# Design review: a minibinder against an Amycolatopsis anti-sigma factor antagonist

The target is an anti-sigma factor antagonist from Amycolatopsis, or possibly one domain of it.

Target sequence: MATAETGFSLTVSDGARVVVTGELDLVTSPKLQEALAELVEAGTPAIEADLTGVTFFDSSALNVLLQTQKLVGEREVTLTISPSRQVRRVIDLTGVAEQFTLA

The binder is a 91-residue helical miniprotein.

Starting sequence: SIKELIKKIKEIYSKILKLLADDDADFREIIQDAQNFEFLVNTTKRVVKKADIDDDEREELEEFLESMQKDADFLEKIAISLKKDDDDDSQ

Backbone model:
């Protein structure tokens, strides 16, 4: 894949924690969306998104987190996000930080 | 190469975000970087269109570049918002 996928890694551990390293953009963020949606659909009560290794994060990736937050809000599921500096900048600059639980 | 152009696009994007988050950043530097970003995205679109790559790879790159072009508008809106916070005197 020609953009960032060669450095991109997503793993799910303990059935509740999604760890991402590398770049989240329009090409790679659907993989995050799928992983988080599967955990919500499975009824996982406390989901952790570890984005501390994320080196690029844009509006398409933010939309994935917003869509996931909407899904968890419709259920008895919590989502906690651990942001990298880039992720935190996008969240803060867009004014949506209070919609998330940030660790 | 196309990979280097994409890398540069992402580097400028990240630099603009860092500057927008810095209260002390020079607004002129933000504007110059936004202009460089838009120019580089448009240039890269033309390179990708003519490149000897398969159709699936071209489509993926074009979708990414379109998303970056939309994000140029998002960055501009944030910059304008920051200027309103600093300025009581309209031009």
């Amino acid at each position: 894949m020609a953009t960032a996928e060669t450095g991109f890694s997503l793993t799910v551990s303990d059935g509740a924690r999604v760890v991402v390293t590398g770049e989240l953009d329009l090409v790679t963020s659907p993989k995050l969306q799928e992983a988080l949606a599967e955990l919500v659909e499975a009824g996982t009560p406390a989901i952790e998104a570890d984005l501390t290794g994320v080196t690029f994060f844009d509006s398409s990736a933010l939309n994935v987190l917003l869509q996931t937050q909407k899904l968890v809000g419709e259920r008895e599921v919590t989502l906690t996000i651990s942001p990298s500096r880039q992720v935190r900048r996008v969240i803060d600059l867009t004014g949506v930080a209070e919609q998330f639980t940030l660790a | 190469s196309i990979k280097e152009l994409i890398k540069k696009i992402k580097e400028i994007y990240s630099k603009i975000l860092k500057l927008l988050a810095d209260d002390d950043a020079d607004f002129r530097e933000i504007i110059q970087d936004a202009q460089n970003f838009e120019f580089l995205v448009n240039t890269t679109k033309r390179v990708v269109k003519k490149a000897d790559i398969d159709d699936d790879e071209r489509e993926e790159l074009e979708e990414f570049l379109e998303s970056m072009q939309k994000d140029a508008d998002f960055l501009e809106k944030i910059a304008i918002s920051l200027k309103k916070d600093d300025d009581d005197d309209s031009q």

The site spans the target's N-terminus, loop residues Glu23, Asp25 to Val27 and Thr55 to Asp58, the helical Ser59 and Ser60, and a helical stretch from Gln86 to Thr94. The binder faces it with helices 1 and 3.

All structures and outcomes here come from computational prediction, not from an assay. Each variant carries swaps in the binder and is compared with the reference, the best design up to that point.

## 1. Glu57 to Asp and Phe64 to Tyr

On helix 3, Glu57 rests against the target's Ala2, and Phe64 against its Thr3 and Asp25. The modelled interface deteriorates, and neither swap is kept.

Asp57 only grazes target Met1, while Tyr64 retains just Asp25. The binder's Ser67 and Met68 also lose contact with target Leu26 and Asp58, respectively. The shorter acid or the added hydroxyl may disturb how helix 3 sits.

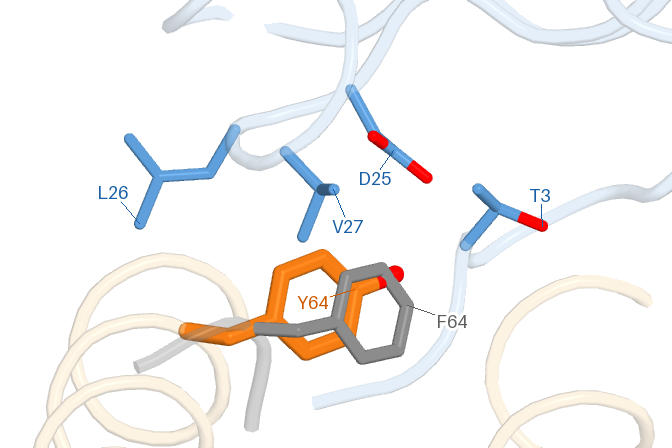
Phe64 to Tyr near target Thr3, Asp25, Leu26 and Val27, with the old side chain gray, the new one orange and target residues blue. The close-ups each come from a single predicted structure, whose polar contacts are dashed; some don't hold up in repeat predictions, and the text doesn't count them.

## 2. Tyr13 to Leu

Tyr13, on helix 1, lies against the target's Phe56 and Asp58. With leucine, predicted affinity falls sharply, so the reference stands.

The variant has no reliable bound pose. This lone swap shows that Tyr13 matters, probably because a branched aliphatic chain cannot match its reach and flat aromatic face along this loop.

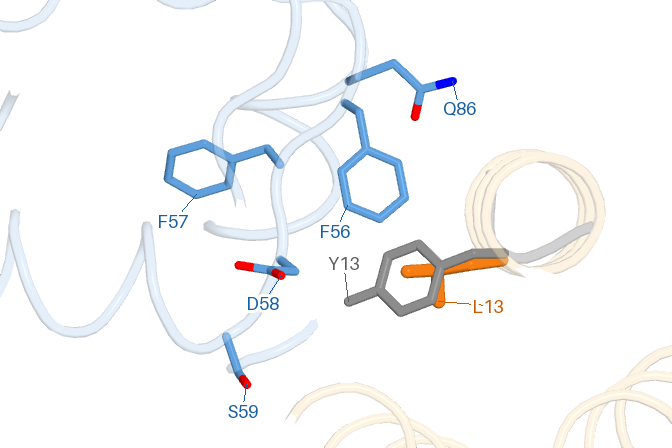
Tyr13 to Leu beside target Phe56, Phe57, Asp58 and Ser59.

## 3. Leu17 to Val and Asp71 to Gln

Leu17, on helix 1, contacts the target's Gln86 and Val90. Asp71, on helix 3, hydrogen-bonds to target Ser59, including its backbone, despite lying near the like-charged Asp58. The modelled interface deteriorates severely, and the pair is dropped.

No dependable placement emerges. Valine may fall short of the target helix, or glutamine may be too long for the Ser59 bonds.

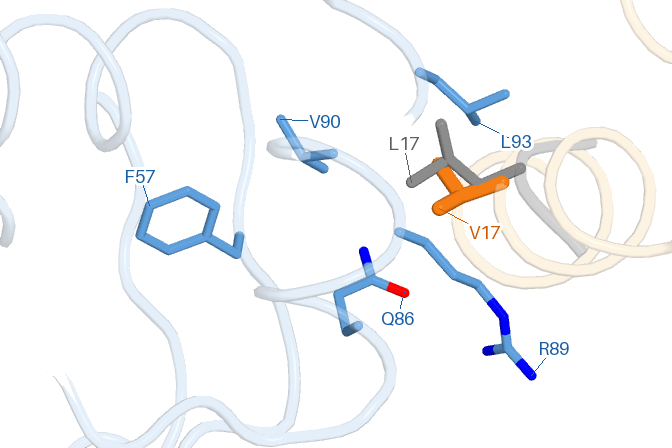
Leu17 to Val, overlaid on the reference pose, near target Gln86, Arg89, Val90 and Leu93.

## 4. Lys10 to Ile and Leu17 to Arg

Lys10, on helix 1, forms salt bridges with the target's Glu23 and Asp25 and leans on its Phe56. Leu17 meets target Gln86 and Val90. Predicted affinity falls steeply, leaving the reference unchanged.

The binder's position becomes uncertain. Isoleucine cannot pair with the acids, and arginine brings positive charge toward target Val90 and Arg89. Either could be responsible.

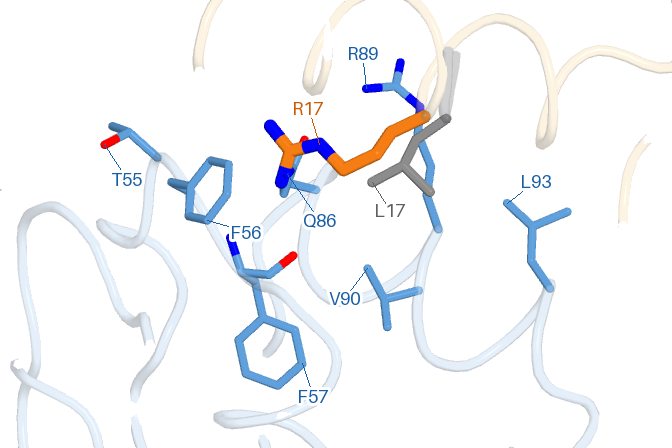
Leu17 to Arg, overlaid on the reference pose, near target Phe57, Gln86, Arg89 and Val90.

## 5. Lys3 to Pro and Ser67 to Val

Lys3, near the binder's N-terminus, brushes the target's Ala2, while Ser67 on helix 3 touches its Leu26. The modelled interface improves, and this variant becomes the reference.

Pro3 makes no lasting target contact. Val67 keeps Leu26 and adds target Ser60, and binder Leu17 gains target Arg89. A nonpolar neighbor for Leu26 is the likelier explanation, though neither swap is tested alone.

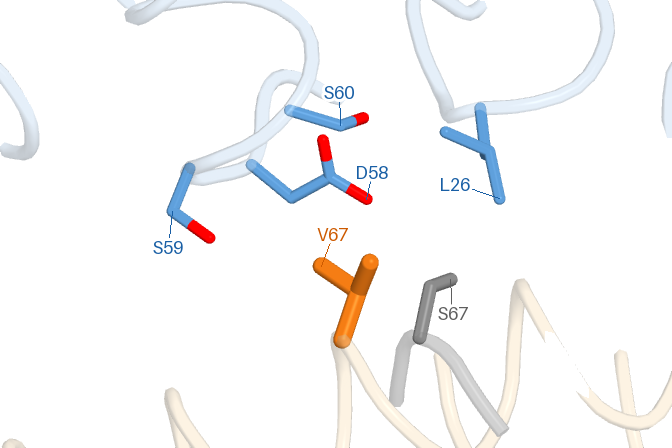
Ser67 to Val beside target Leu26, Asp58, Ser59 and Ser60.

## 6. Asp71 to Asn and Phe74 to Tyr

Asp71 hydrogen-bonds to the target's Ser59, and Phe74, further along helix 3, covers its Leu93 and Thr94. A large fall in predicted affinity follows, so both are discarded.

There is no trustworthy pose to inspect. Asparagine removes the like charge near target Asp58, but may accept the Ser59 bonds less well than a carboxylate. The tyrosine hydroxyl could also fit poorly.

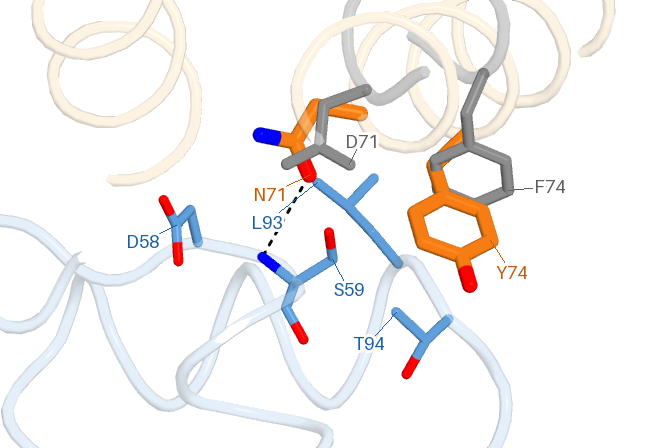
Asp71 to Asn and Phe74 to Tyr near target Asp58, Ser59, Leu93 and Thr94.

## 7. Asp54 to Pro

Asp54 sits in a binder loop, without persistent target contact. Predicted affinity holds about level, and the swap is not adopted.

Pro54 also stays clear of the target, so any stiffening of this loop seems to matter little.

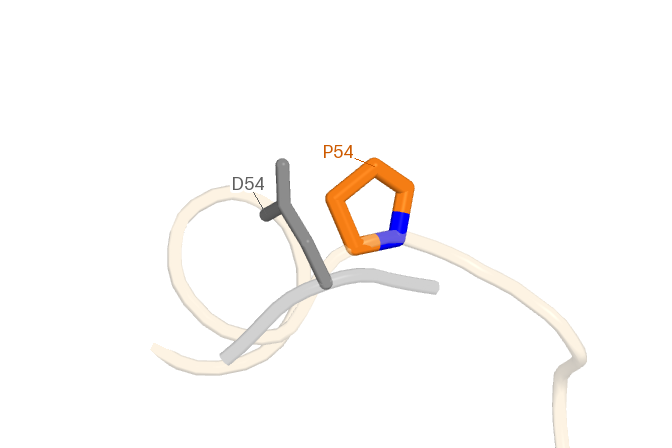
Asp54 to Pro, with no target residue close enough to draw.

## 8. Ile6 to Leu and Tyr13 to Ile

On helix 1, Ile6 touches the target's Thr3, and Tyr13 its Phe56 and Asp58. The modelled interface deteriorates drastically, and the reference stays.

The model cannot place the binder with confidence. Losing the ring at position 13 is the probable cause, since leucine there has a similar effect by itself.

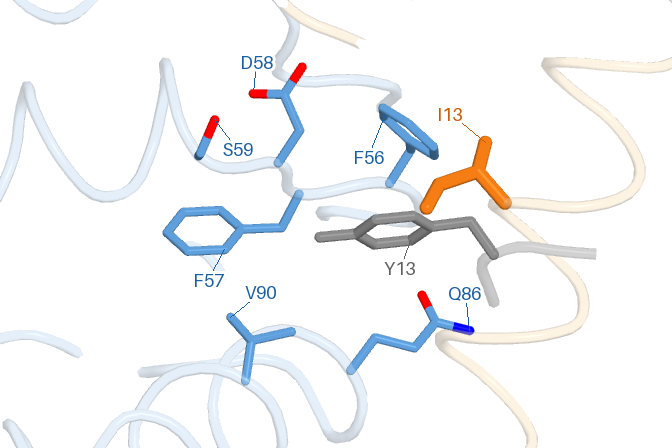
Tyr13 to Ile beside target Phe56, Phe57, Asp58 and Ser59.

## 9. Ser14 to Gly and Phe74 to Val

Ser14, on helix 1, hydrogen-bonds to the target's Gln86, and Phe74 lies over its Leu93 and Thr94. The modelled interface is about as good as before, and the reference is retained.

Gly14 scarcely reaches Gln86 and Val74 has no steady target contact, while binder Phe64 picks up target Phe56. Neither original contact appears essential, although the new one may mask a cost.

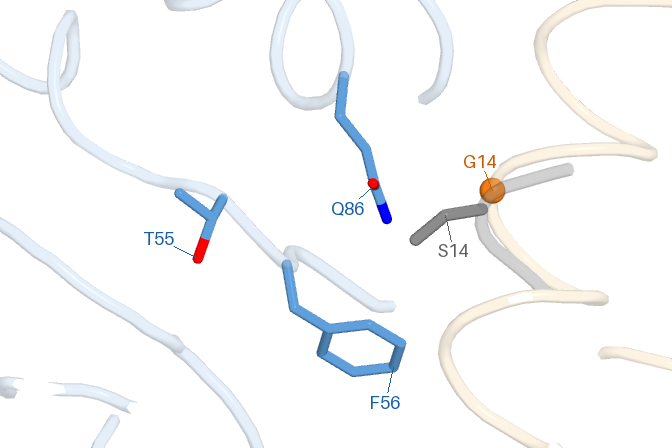
Ser14 to Gly near target Thr55, Phe56 and Gln86.

## 10. Lys10 to Phe and Phe74 to Leu

Lys10 pairs with the target's Glu23 and Asp25, while Phe74 contacts its Leu93 and Thr94. Predicted affinity falls a long way, and the variant is set aside.

No convincing pose remains. Because position 74 tolerates valine in variant 9, suspicion rests on position 10, where an uncharged ring cannot replace the salt bridges.

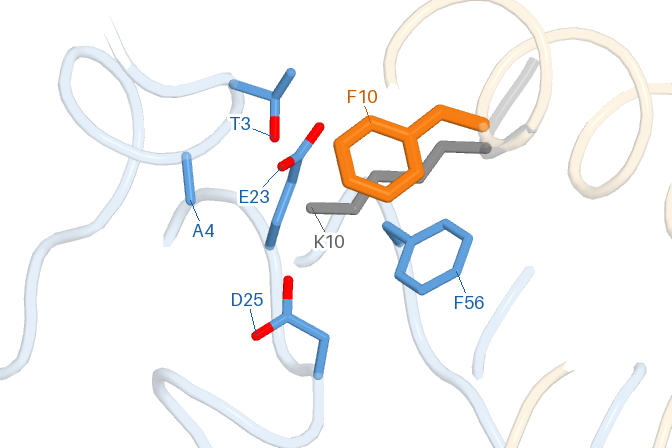
Lys10 to Phe, overlaid on the reference pose, near target Glu23, Asp25 and Phe56.

## 11. Glu63 to Tyr and Phe64 to Leu

These helix 3 neighbors touch the same target loop, Glu63 at Leu26 and Phe64 at Asp25. The modelled interface deteriorates, so neither swap goes forward.

Tyr63 only skims Leu26, and Leu64 keeps Asp25. Binder Tyr13 gains a hydrogen bond to the target's Phe57 backbone, but Leu17 loses target Gln86, and Met68 loses target Phe56 and Asp58. As in variant 1, replacing Phe64 accompanies poorer Met68 packing, suggesting that the phenyl ring helps seat helix 3.

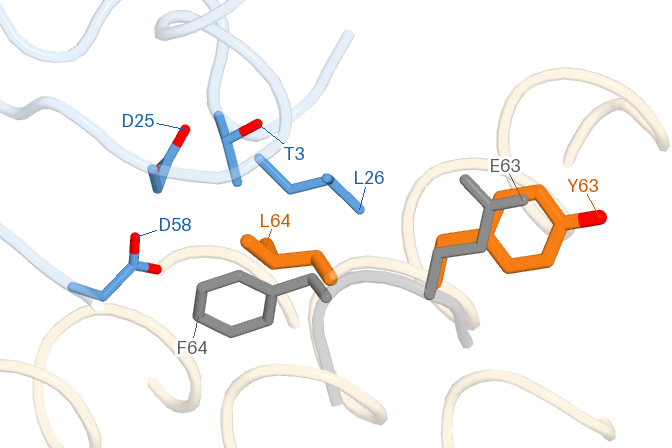
Glu63 to Tyr and Phe64 to Leu near target Thr3, Asp25, Leu26 and Asp58.

## 12. Glu63 to Gly

Glu63 rests on the target's Leu26. With glycine, predicted affinity rises, making this the new reference.

Gly63 hardly touches Leu26, but binder Phe64 gains target Phe56 and Val67 gains target Asp58. Removing a long, acidic side chain may let helix 3 settle closer to this acidic surface, outweighing glycine's usual cost to helix stability.

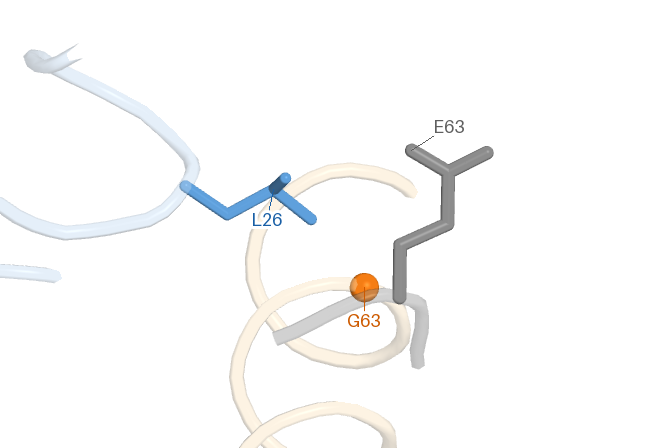
Glu63 to Gly beside target Leu26.

## 13. Lys10 to Tyr and Asp71 to Asn

Lys10 bridges the target's Glu23 and Asp25, and Asp71 bonds to its Ser59. The modelled interface deteriorates greatly, and both swaps are rejected.

The pose is too uncertain to read. Polar anchors on both helices change together, so lost salt bridges, weaker bonds to Ser59 or both could explain it.

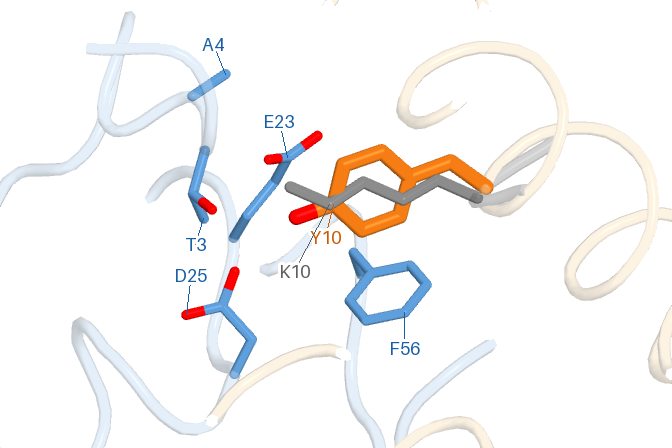
Lys10 to Tyr, overlaid on the reference pose, near target Glu23, Asp25 and Phe56.

## 14. Ala21 to Glu

Ala21, on helix 1, sits against the target's Arg89. Predicted affinity barely moves, so alanine stays.

Glu21 keeps that contact and forms salt bridges with target Arg85 and Arg89, while binder Phe64 regains target Thr3. These additions bring no clear benefit, perhaps because charge pairs at an interface edge compete with water.

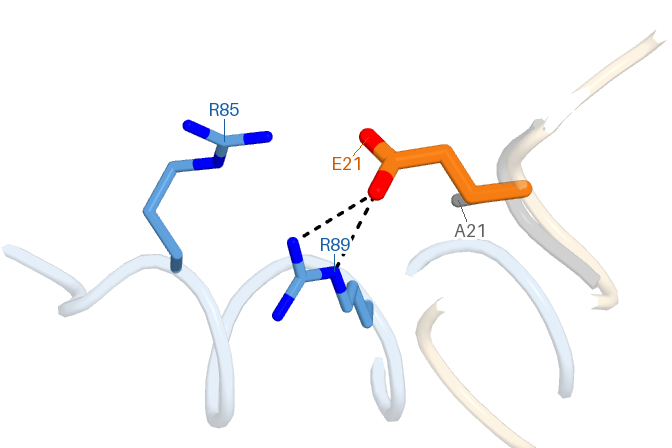
Ala21 to Glu beside target Arg85 and Arg89.

## 15. Lys10 to Ser and Leu17 to Lys

Lys10 engages the target's Glu23, Asp25 and Phe56, and Leu17 now nestles among its Gln86, Arg89 and Val90. Predicted affinity falls heavily, and the reference is unchanged.

No credible complex is obtained. Serine lacks the length and charge for the acids, while lysine at 17 would put a charge near Val90 and Arg89. Their effects cannot be separated.

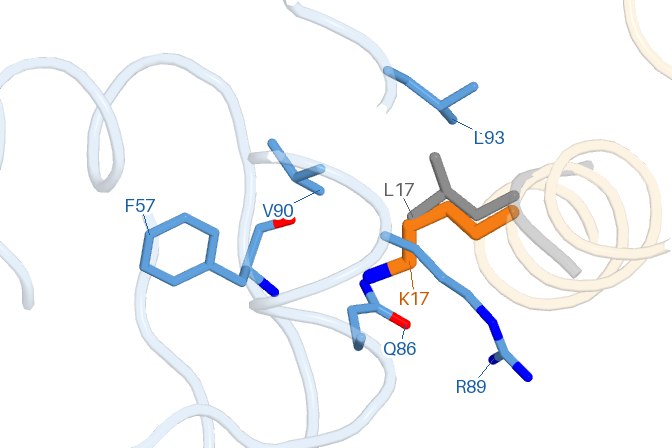
Leu17 to Lys, overlaid on the reference pose, near target Gln86, Arg89, Val90 and Leu93.

## 16. Ser14 to Asn and Leu20 to Phe

On helix 1, Ser14 hydrogen-bonds to the target's Gln86, and Leu20 contacts its Leu93. The modelled interface improves, and the variant takes over as the reference.

Asn14 both bonds to and rests on Gln86, and adds a hydrogen bond to the target's Thr55 backbone. Phe20 stays on Leu93. Binder Tyr13 now contacts target Phe57 and bonds to its backbone, though Leu17 loses Gln86. The amide's longer reach, the larger nonpolar face of Phe20 or both may account for the gain.

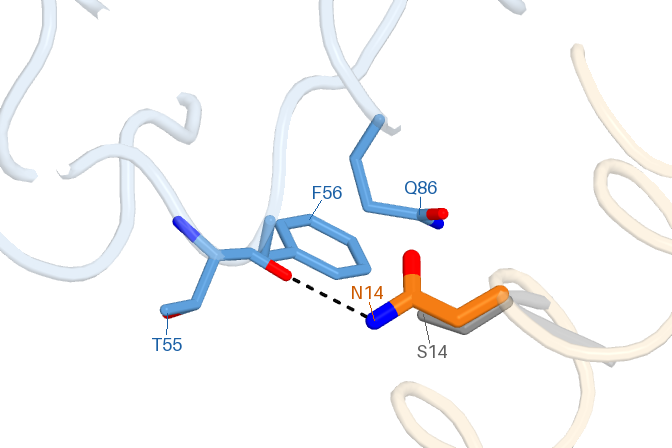
Ser14 to Asn near target Thr55, Phe56 and Gln86.

## 17. Leu17 to Arg and Phe64 to Ala

Leu17 lies against the target's Arg89 and Val90, and Phe64 against its Asp25 and Phe56. The modelled interface deteriorates sharply, and neither swap is retained.

The binder has no well-defined placement. Arginine may be repelled by target Arg89, and alanine would leave a gap beside Phe56.

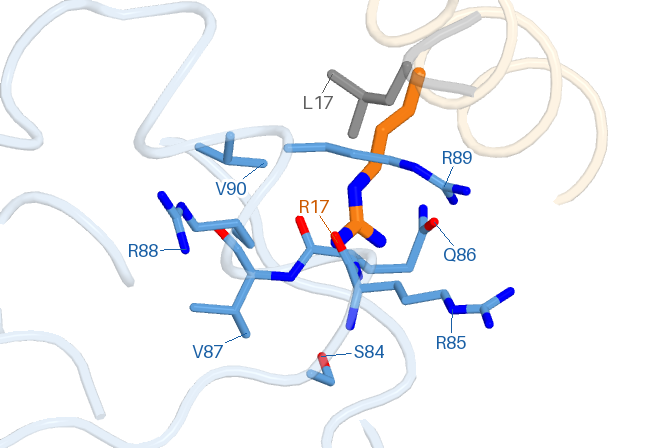
Leu17 to Arg, overlaid on the reference pose, near target Arg85, Gln86, Arg89 and Val90.

## The final design

Variant 16 is the best overall. It carries Lys3 to Pro, Ser14 to Asn, Leu20 to Phe, Glu63 to Gly and Ser67 to Val. Its interface is confidently modelled, and its predicted affinity is far above that of the start.

Final sequence: SIPELIKKIKEIYNKILKLFADDDADFREIIQDAQNFEFLVNTTKRVVKKADIDDDEREELEGFLEVMQKDADFLEKIAISLKKDDDDDSQ

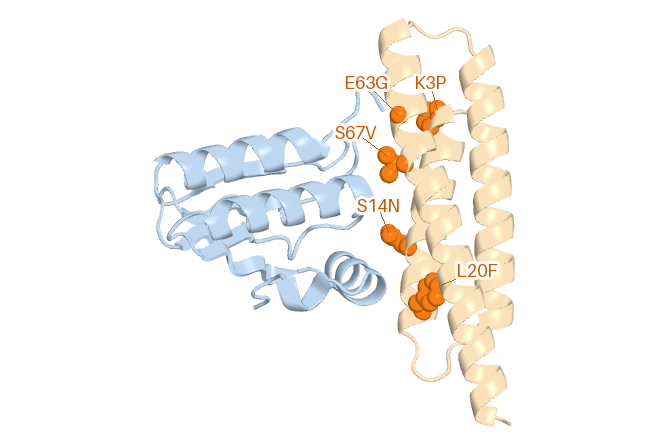
The final complex, with the target pale blue, the binder pale orange and side chains that differ from the start as orange spheres.

## What this target wants

On helix 1, the predictions favor tyrosine at binder position 13, against target Phe56 to Asp58. They also favor lysine at 10 for target Glu23 and Asp25, and leucine at 17 for target Arg89 and Val90. Asparagine at 14, reaching target Thr55 and Gln86, and phenylalanine at 20, on target Leu93, are favored as a pair.

On helix 3, they favor glycine at 63 and valine at 67 around target Leu26, phenylalanine at 64 beside methionine at 68 over target Phe56, and aspartate at 71 for target Ser59. Evidence at 10, 17, 64, 67 and 71 comes only from paired swaps, and Met68 is never varied.

Binder positions 21, 54 and 74 look more forgiving, and extra salt bridges from 21 add little. The predictions argue against aliphatic replacements at 13, uncharged residues at 10, valine or a positive charge at 17, replacing the phenyl ring at 64, and amides at 71, even with target Asp58 so close.